The starting design is a 73-residue, three-helix minibinder against a GFA family protein from Alphaproteobacteria.

Target: MLVALCHCLECQKRTGGPFGVAAFYPEAAVATAGAATTYRRTGDSGEDITFHFCPTCGSSVFWYPMIKPGMVAIAVGAFADPAFPAPAKQVYTGHRHAWVDLEIGSAPEPTPP

Starting design: GREEEEVRAWLDYLRARARFVLEDYEPPIVIEIYERRFELLARRARTVEEVKRLHREMLRIVRRVVREELRRQ

In silico complex, binder last:
Amino acid sequence: MLVALCHCLECQKRTGGPFGVAAFYPEAAVATAGAATTYRRTGDSGEDITFHFCPTCGSSVFWYPMIKPGMVAIAVGAFADPAFPAPAKQVYTGHRHAWVDLEIGSAPEPTPP
Amino acid sequence: GREEEEVRAWLDYLRARARFVLEDYEPPIVIEIYERRFELLARRARTVEEVKRLHREMLRIVRRVVREELRRQ
């Protein structure tokens, strides 16, 4: 299980905060049940990402990340657990709010040409 | 030419990104499947638009293949 923090603008929009934090699990290890409200993001891919939200409170819950085949991403807030493991990795740091200064070790992410 | 250089740069970026995203926490077979399929794409793509389009199509295939492979275990 990996926990990652993403500074990209789409994660900021989805969460209403300065970044998103997700835990990644093999699809086979996760069972999903119950009703969900969905939002489909159209991107550059041949497959869009469908985000699943709690229909009662509107919180972001899970999605299937295109770049991580075979994985399901779960928004860390959905665990409602302040002892949940910290992110091991942060990405899209070029979109980081300047006041967000976290000691999370990660290699520099590749940048597009 | 210029487009050939741009295609090469995009392919290099996508290889690096896949290692950054997949290495260390996915089963090694996932990276193997991705890289094998990616090198087939790399032989075909002639434009940056083709790289992006073929990569998106490739990701759909890789997801399906990974899902099948992991079920056999």

Binder helix 1 lies along the target's proline-rich tail, Pro110 to Pro113. Helices 1 and 3 both meet the target loop from Met66 to Pro69, and binder Arg63 and Arg67 form salt bridges with target Glu27. All structures and binding outcomes here are in silico predictions, not measurements.

## Mutant 1

Tyr13 to Ala, Phe20 to His, Leu59 to Gln and Val66 to Leu together give much lower predicted affinity than the start, which remains the running best. The mutant has no reliable pose. Ala13 removes a ring covering the target's tail, and Gln59 puts a polar group against target Met66 and Ile67, so lost hydrophobic contact is plausible.

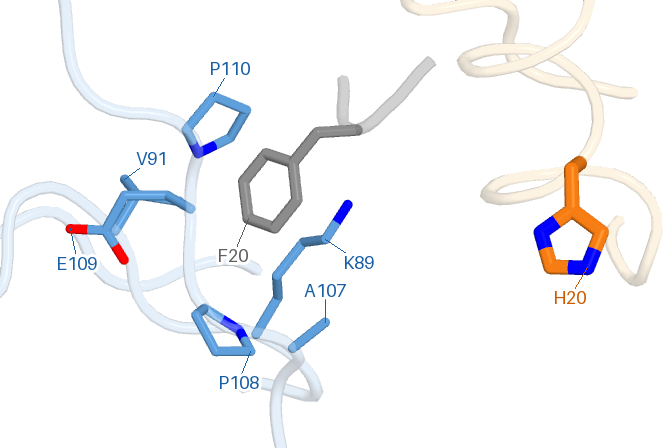
Phe20 to His near target Lys89, Val91 and Pro110, overlaid on the earlier pose, with the old side chain gray, the new orange and target residues blue. Here and below, any dashes link polar atoms that lie close in one sampled model; the text follows the consensus of the predictions, so the two can differ.

## Mutant 2

With Ala9 to Val and His55 to Phe, the design underperforms in silico. Ala9 originally touches target Pro113, while His55 only grazes target Ile67. Both replacements are bulkier, but the uncertain pose leaves the cause unclear.

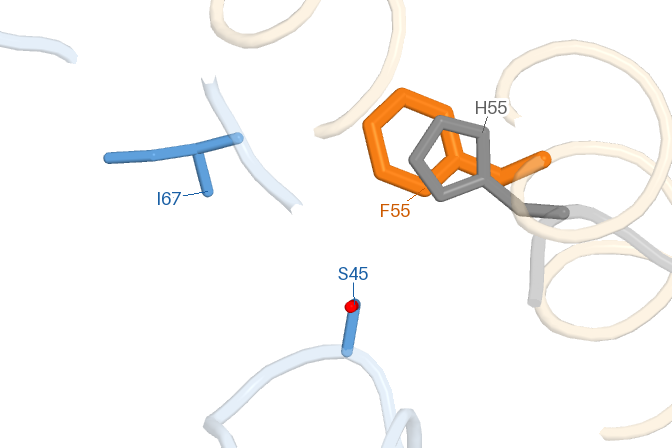
His55 to Phe beside target Ser45 and Ile67.

## Mutant 3

Arg60 to Thr with Val66 to Leu is predicted to be neutral and is not kept. Position 60 makes no lasting contact either way, and position 66 shifts from target Pro69 to Gly70. Binder Leu70 gains target Pro26, perhaps offsetting lost contacts with target Gly46 and Ile67.

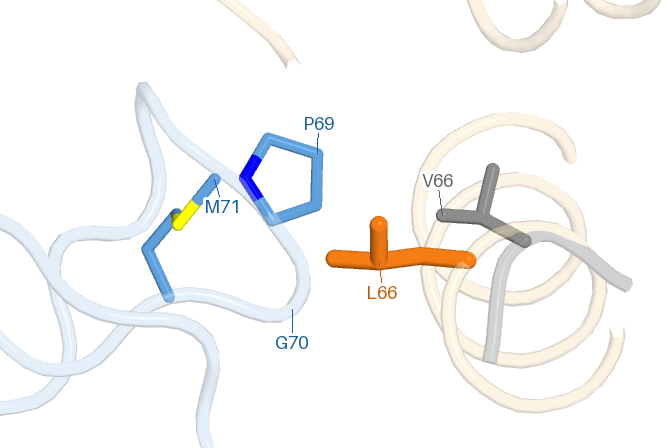
Val66 to Leu near target Pro69 and Gly70, with the old binder overlaid on the new pose.

## Mutant 4

Tyr13 to Arg and Arg56 to Val make a design expected to be a far weaker binder. It cannot be placed confidently. Aromatic rings stack well on prolines, and a flexible, charged arginine may cover the target's tail poorly. Arg56's contact with target Gly46 is also at stake.

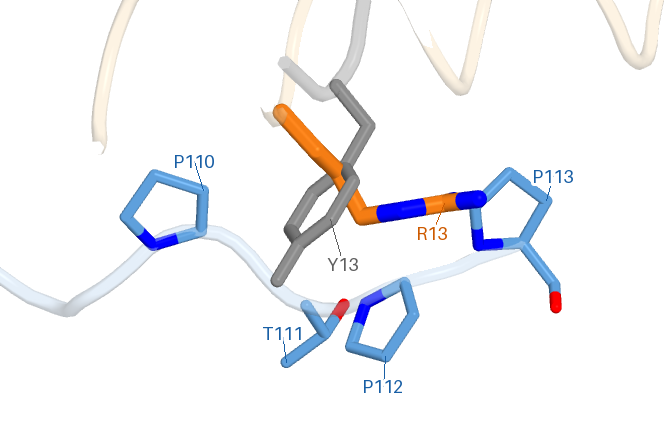
Tyr13 to Arg against target Pro110 to Pro113, overlaid on the earlier pose.

## Mutant 5

Arg17 to Met, Val21 to Asn, Tyr25 to Glu and Arg63 to Tyr are jointly predicted to be deleterious. No dependable pose emerges. Tyr63 cannot keep the salt bridge to target Glu27, and polar residues replace those resting on target Leu2, Ile67 and Lys68; either could matter.

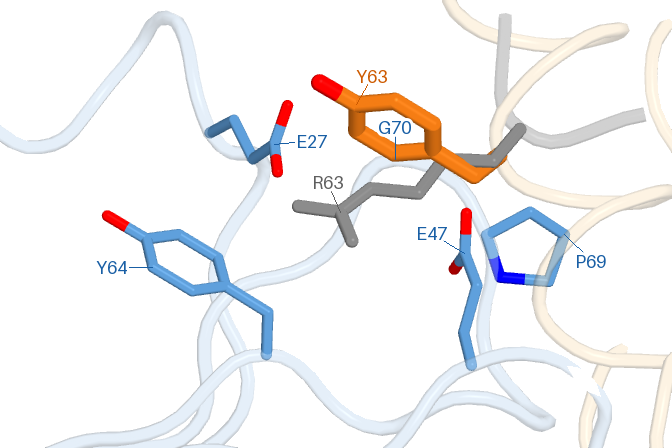
Arg63 to Tyr near target Glu27, Tyr64 and Pro69, overlaid on the earlier pose.

## Mutant 6

Carrying Phe20 to Tyr and Val21 to Ala, this mutant is predicted to bind far more tightly and becomes the running best. Tyr20 keeps the ring's contacts, including target Val91 and Pro110, and adds a hydrogen bond to target Ala107's backbone. Ala21 retains target Ile67 and a backbone hydrogen bond to target Lys68, but no longer packs against that lysine.

Binder Arg17 and Asp24 gain salt bridges to target Glu47 and Lys68 respectively, and binder Leu22 reaches target Pro69. The smaller alanine may let the helix settle while the hydroxyl anchors it, though their contributions cannot be separated.

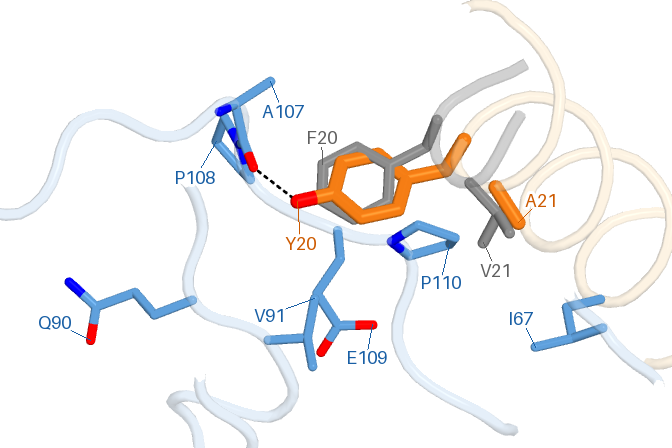
Phe20 to Tyr and Val21 to Ala among target Ile67, Val91, Ala107 and Pro110.

## Mutant 7

Predicted affinity is much lower with Tyr13 to Phe, Arg17 to Gln, Ala21 to Val and Leu70 to Asp. The pose is unresolved. Neutral Gln17 cannot form the salt bridge to target Glu47, and Val21 restores bulk beside target Ile67, both plausible costs.

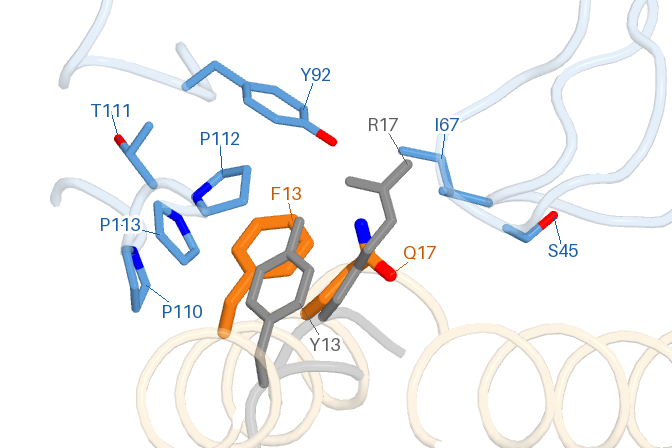
Tyr13 to Phe and Arg17 to Gln near target Ile67, Tyr92 and Pro110 to Pro113.

## Mutant 8

Combining Ala18 to Ser, Glu35 to Asp, Val62 to Ile and Arg67 to Ile, the mutant underperforms badly in silico and lacks a trustworthy pose. Of these residues, only Val62 has firm contact in the running best, with target Pro69. The contacts do not explain so large a drop.

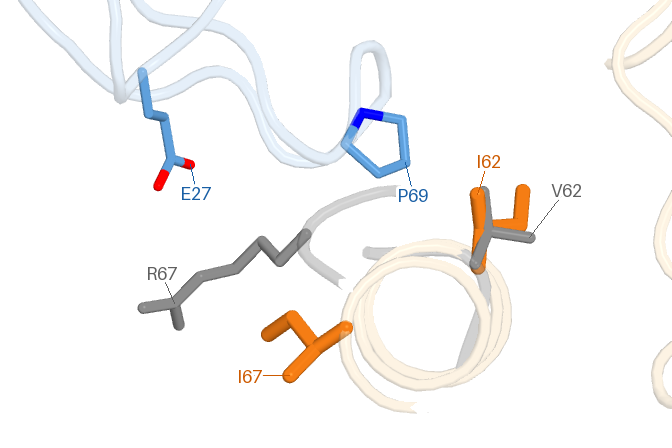
Arg67 to Ile and Val62 to Ile near target Glu27 and Pro69, overlaid on the earlier pose.

## Mutant 9

Ala9 to Leu with Ala21 to Ser is predicted to bind much more weakly. Leu9 still touches target Pro113. Ser21 keeps the backbone bond to target Lys68 but loses target Ile67, a nonpolar surface that may suit a hydroxyl poorly. Binder Arg17 also loses its bonds to target Glu47 and Tyr92, and binder His55 its bond to that glutamate.

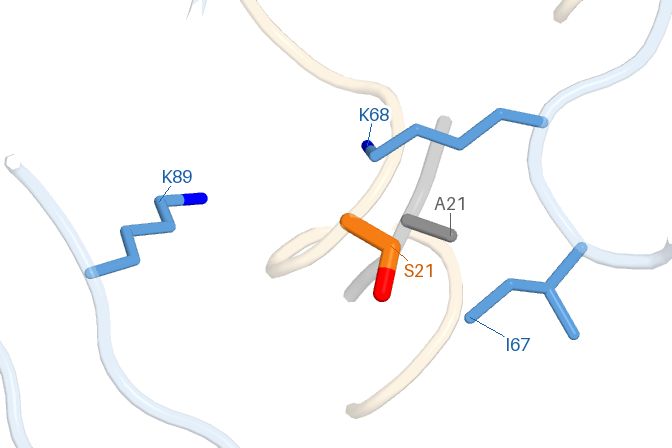
Ala21 to Ser beside target Ile67, Lys68 and Lys89.

## Mutant 10

Tyr13 to Met and Ala16 to Pro are predicted to be strongly deleterious together, and the binder's placement is uncertain. Methionine offers the target's tail no ring, and proline may distort helix 1 where Ala16 meets target Pro110.

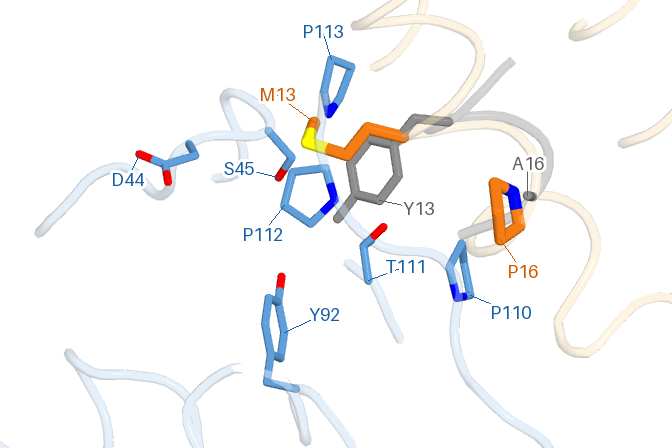
Tyr13 to Met and Ala16 to Pro along target Pro110 to Pro113, overlaid on the earlier pose.

## Mutant 11

Ala9 to Ser and Arg56 to Tyr leave predicted affinity essentially unchanged and are not carried forward. Ser9 keeps target Pro113, while position 56 trades target Gly46 and Met66 for Asp44 and Ser45. Binder Arg17 loses its salt bridge, but a new one between binder Glu23 and target Lys89 may compensate.

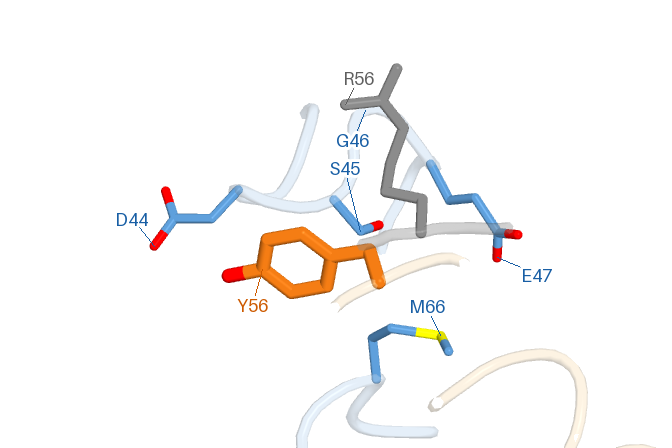
Arg56 to Tyr near target Asp44, Ser45, Gly46 and Met66.

## Mutant 12

With Glu3 to Arg and Leu70 to Phe, the mutant outperforms in silico and becomes the running best. Position 3 has no consistent target contact. Where Leu70 merely brushes target Pro26, the broader Phe70 covers it along with target Ala28 and Ala29, and binder Val66 gains target Gly70. This added nonpolar contact is the likelier cause, though neither mutation is tested alone.

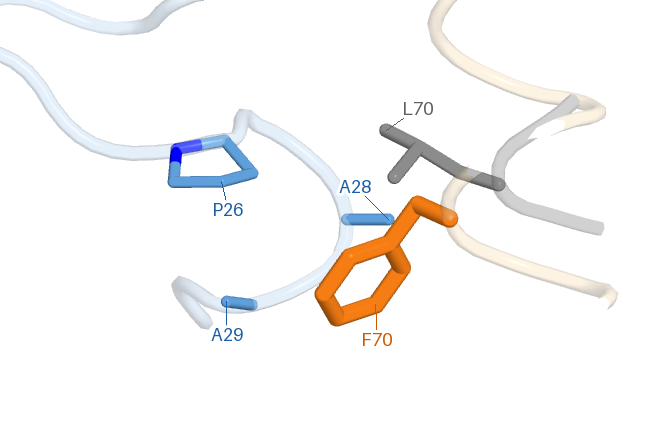
Leu70 to Phe against target Pro26, Ala28 and Ala29.

## Mutant 13

Glu23 to Ser, Glu35 to Asp, Val51 to Ala and Val62 to Ile yield a design expected to be a stronger binder, the new running best. Only position 62 touches the target steadily, resting on Pro69 before and after. Binder Arg17 gains a hydrogen bond to target Ser45, and binder Asp24 a salt bridge to target Lys89, so the benefit may be indirect. Asp35 and Ile62 also appear in mutant 8, suggesting that its other mutations or its background explain that drop.

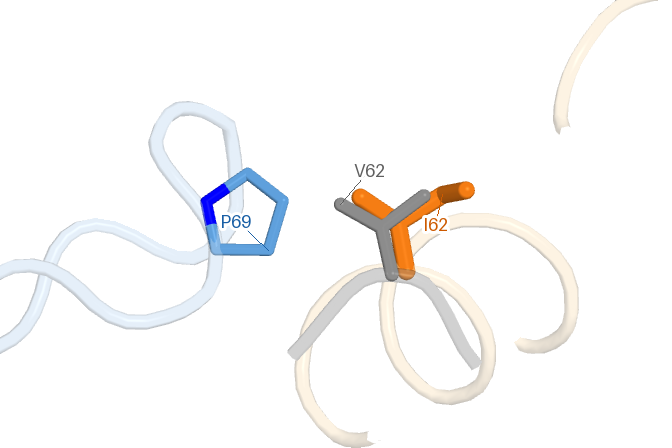
Val62 to Ile beside target Pro69.

## Mutant 14

Arg17 to His with Tyr20 to Phe has far lower predicted affinity. His17 keeps target Ile67 and Tyr92, but loses the bonds to target Ser45 and Glu47. Phe20 keeps most of its packing, but loses target Pro108 and the hydrogen bond to target Ala107. These polar links probably matter, although the pair cannot be disentangled.

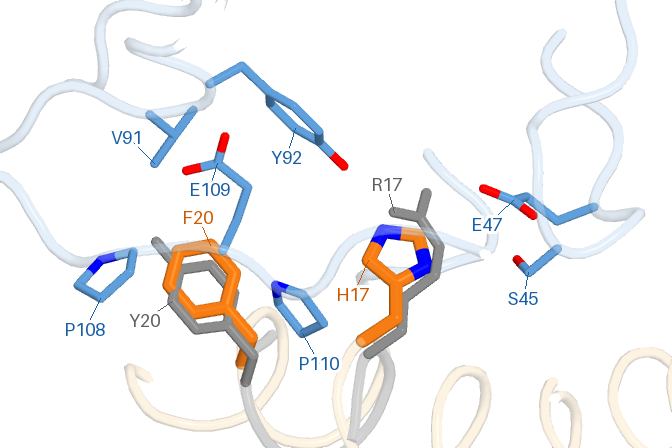
Tyr20 to Phe and Arg17 to His near target Ser45, Glu47, Tyr92 and Pro110.

## Mutant 15

Tyr13 to Phe, Ala21 to Val, Asp24 to Glu and Leu59 to Asn give a design predicted to bind far more weakly, without a reliable pose. Phe13 lacks the hydroxyl that now bonds to target Ser45. Polar Asn59 may also be a poor partner for target Met66, Ile67 and Pro69.

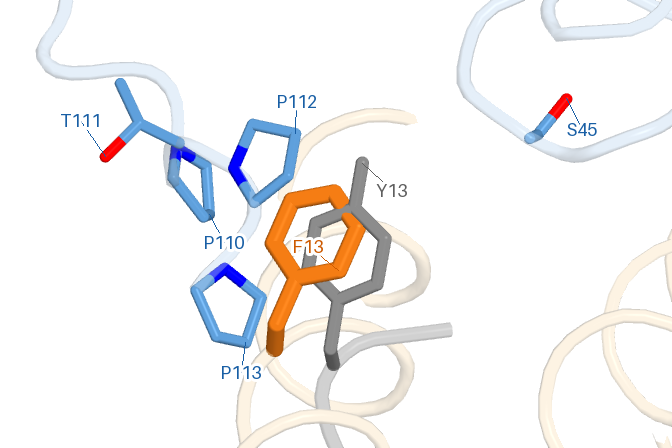
Tyr13 to Phe near target Ser45 and Pro110 to Pro113.

## Mutant 16

Tyr13 to Trp, Arg17 to Leu, Pro28 to Glu and Ile62 to Phe together underperform by a wide margin in silico. The pose is uncertain. Leu17 cannot make arginine's polar bonds, and the larger side chains may crowd the target's tail and Pro69.

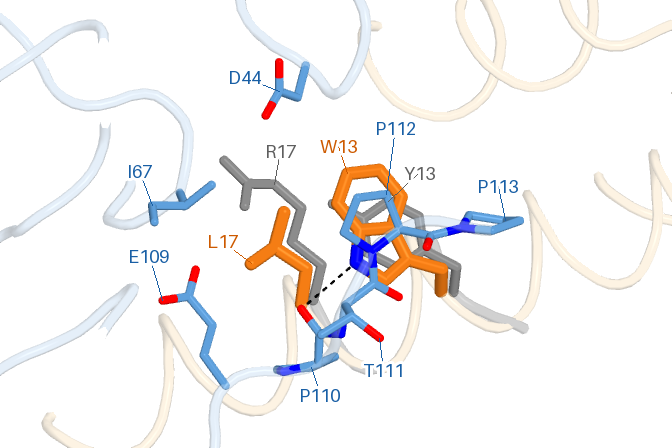
Tyr13 to Trp and Arg17 to Leu near target Ile67 and Pro110 to Pro113.

## Mutant 17

With Tyr13 to Leu, Ala16 to Trp, Ala21 to Gln and Ile62 to Gln, the mutant is expected to be a much weaker binder. It has no clear placement. Leu13 gives up both ring and hydroxyl, and large residues replace alanines close to target Pro110 and Ile67, possibly obstructing helix 1.

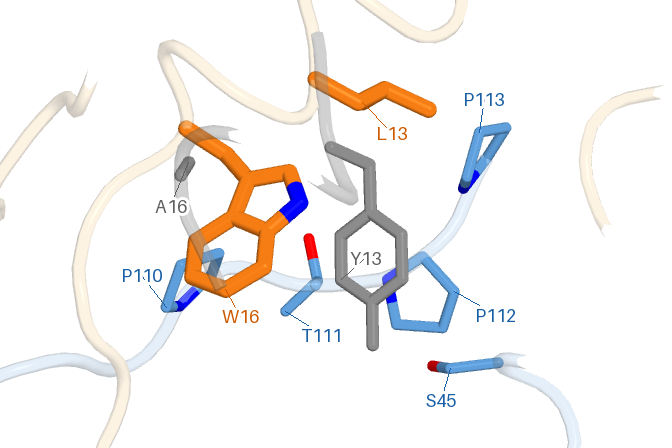
Tyr13 to Leu and Ala16 to Trp near target Ser45 and Pro110 to Pro113, overlaid on the earlier pose.

## What the target wants

Mutant 13 is the best overall, with a confidently modelled interface and much higher predicted affinity than the start. It combines the mutations of mutants 6, 12 and 13.

Final design: GRREEEVRAWLDYLRARARYALSDYEPPIVIEIYDRRFELLARRARTVEEAKRLHREMLRIIRRVVREEFRRQ

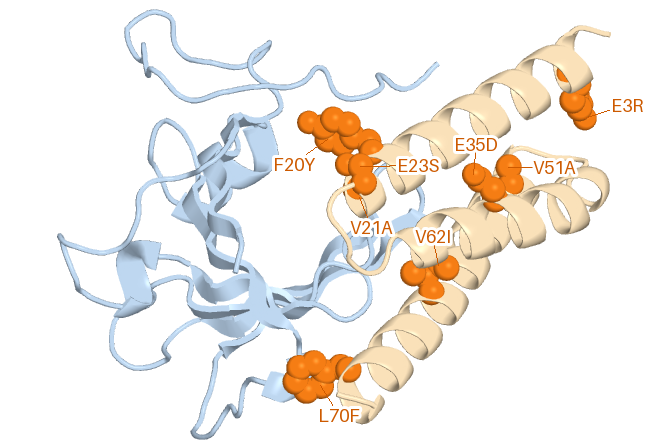
The final complex, with the target pale blue, the binder pale orange and side chains that differ from the start as orange spheres.

On binder helix 1, the predictions favor Tyr13 against the target's proline tail and Ser45, and Tyr20 across target Val91 and Pro110 with a hydrogen bond to Ala107. They favor long, positive Arg17 reaching target Ser45, Glu47 and Tyr92, and small, nonpolar Ala21 beside target Ile67. In the following loop, acidic Asp24 pairs with target Lys68 and Lys89.

On helix 3, they favor hydrophobic Leu59 and Ile62 around target Pro69, positive Arg63 and Arg67 near target Glu27, and aromatic Phe70 over target Pro26, Ala28 and Ala29.

They disfavor replacing binder Tyr13 or Arg17, adding bulk at positions 9, 16 or 21, placing proline at 16, and putting polar residues at 21, 59 or 62. Every mutant carries several mutations, so these preferences for individual positions remain inferences.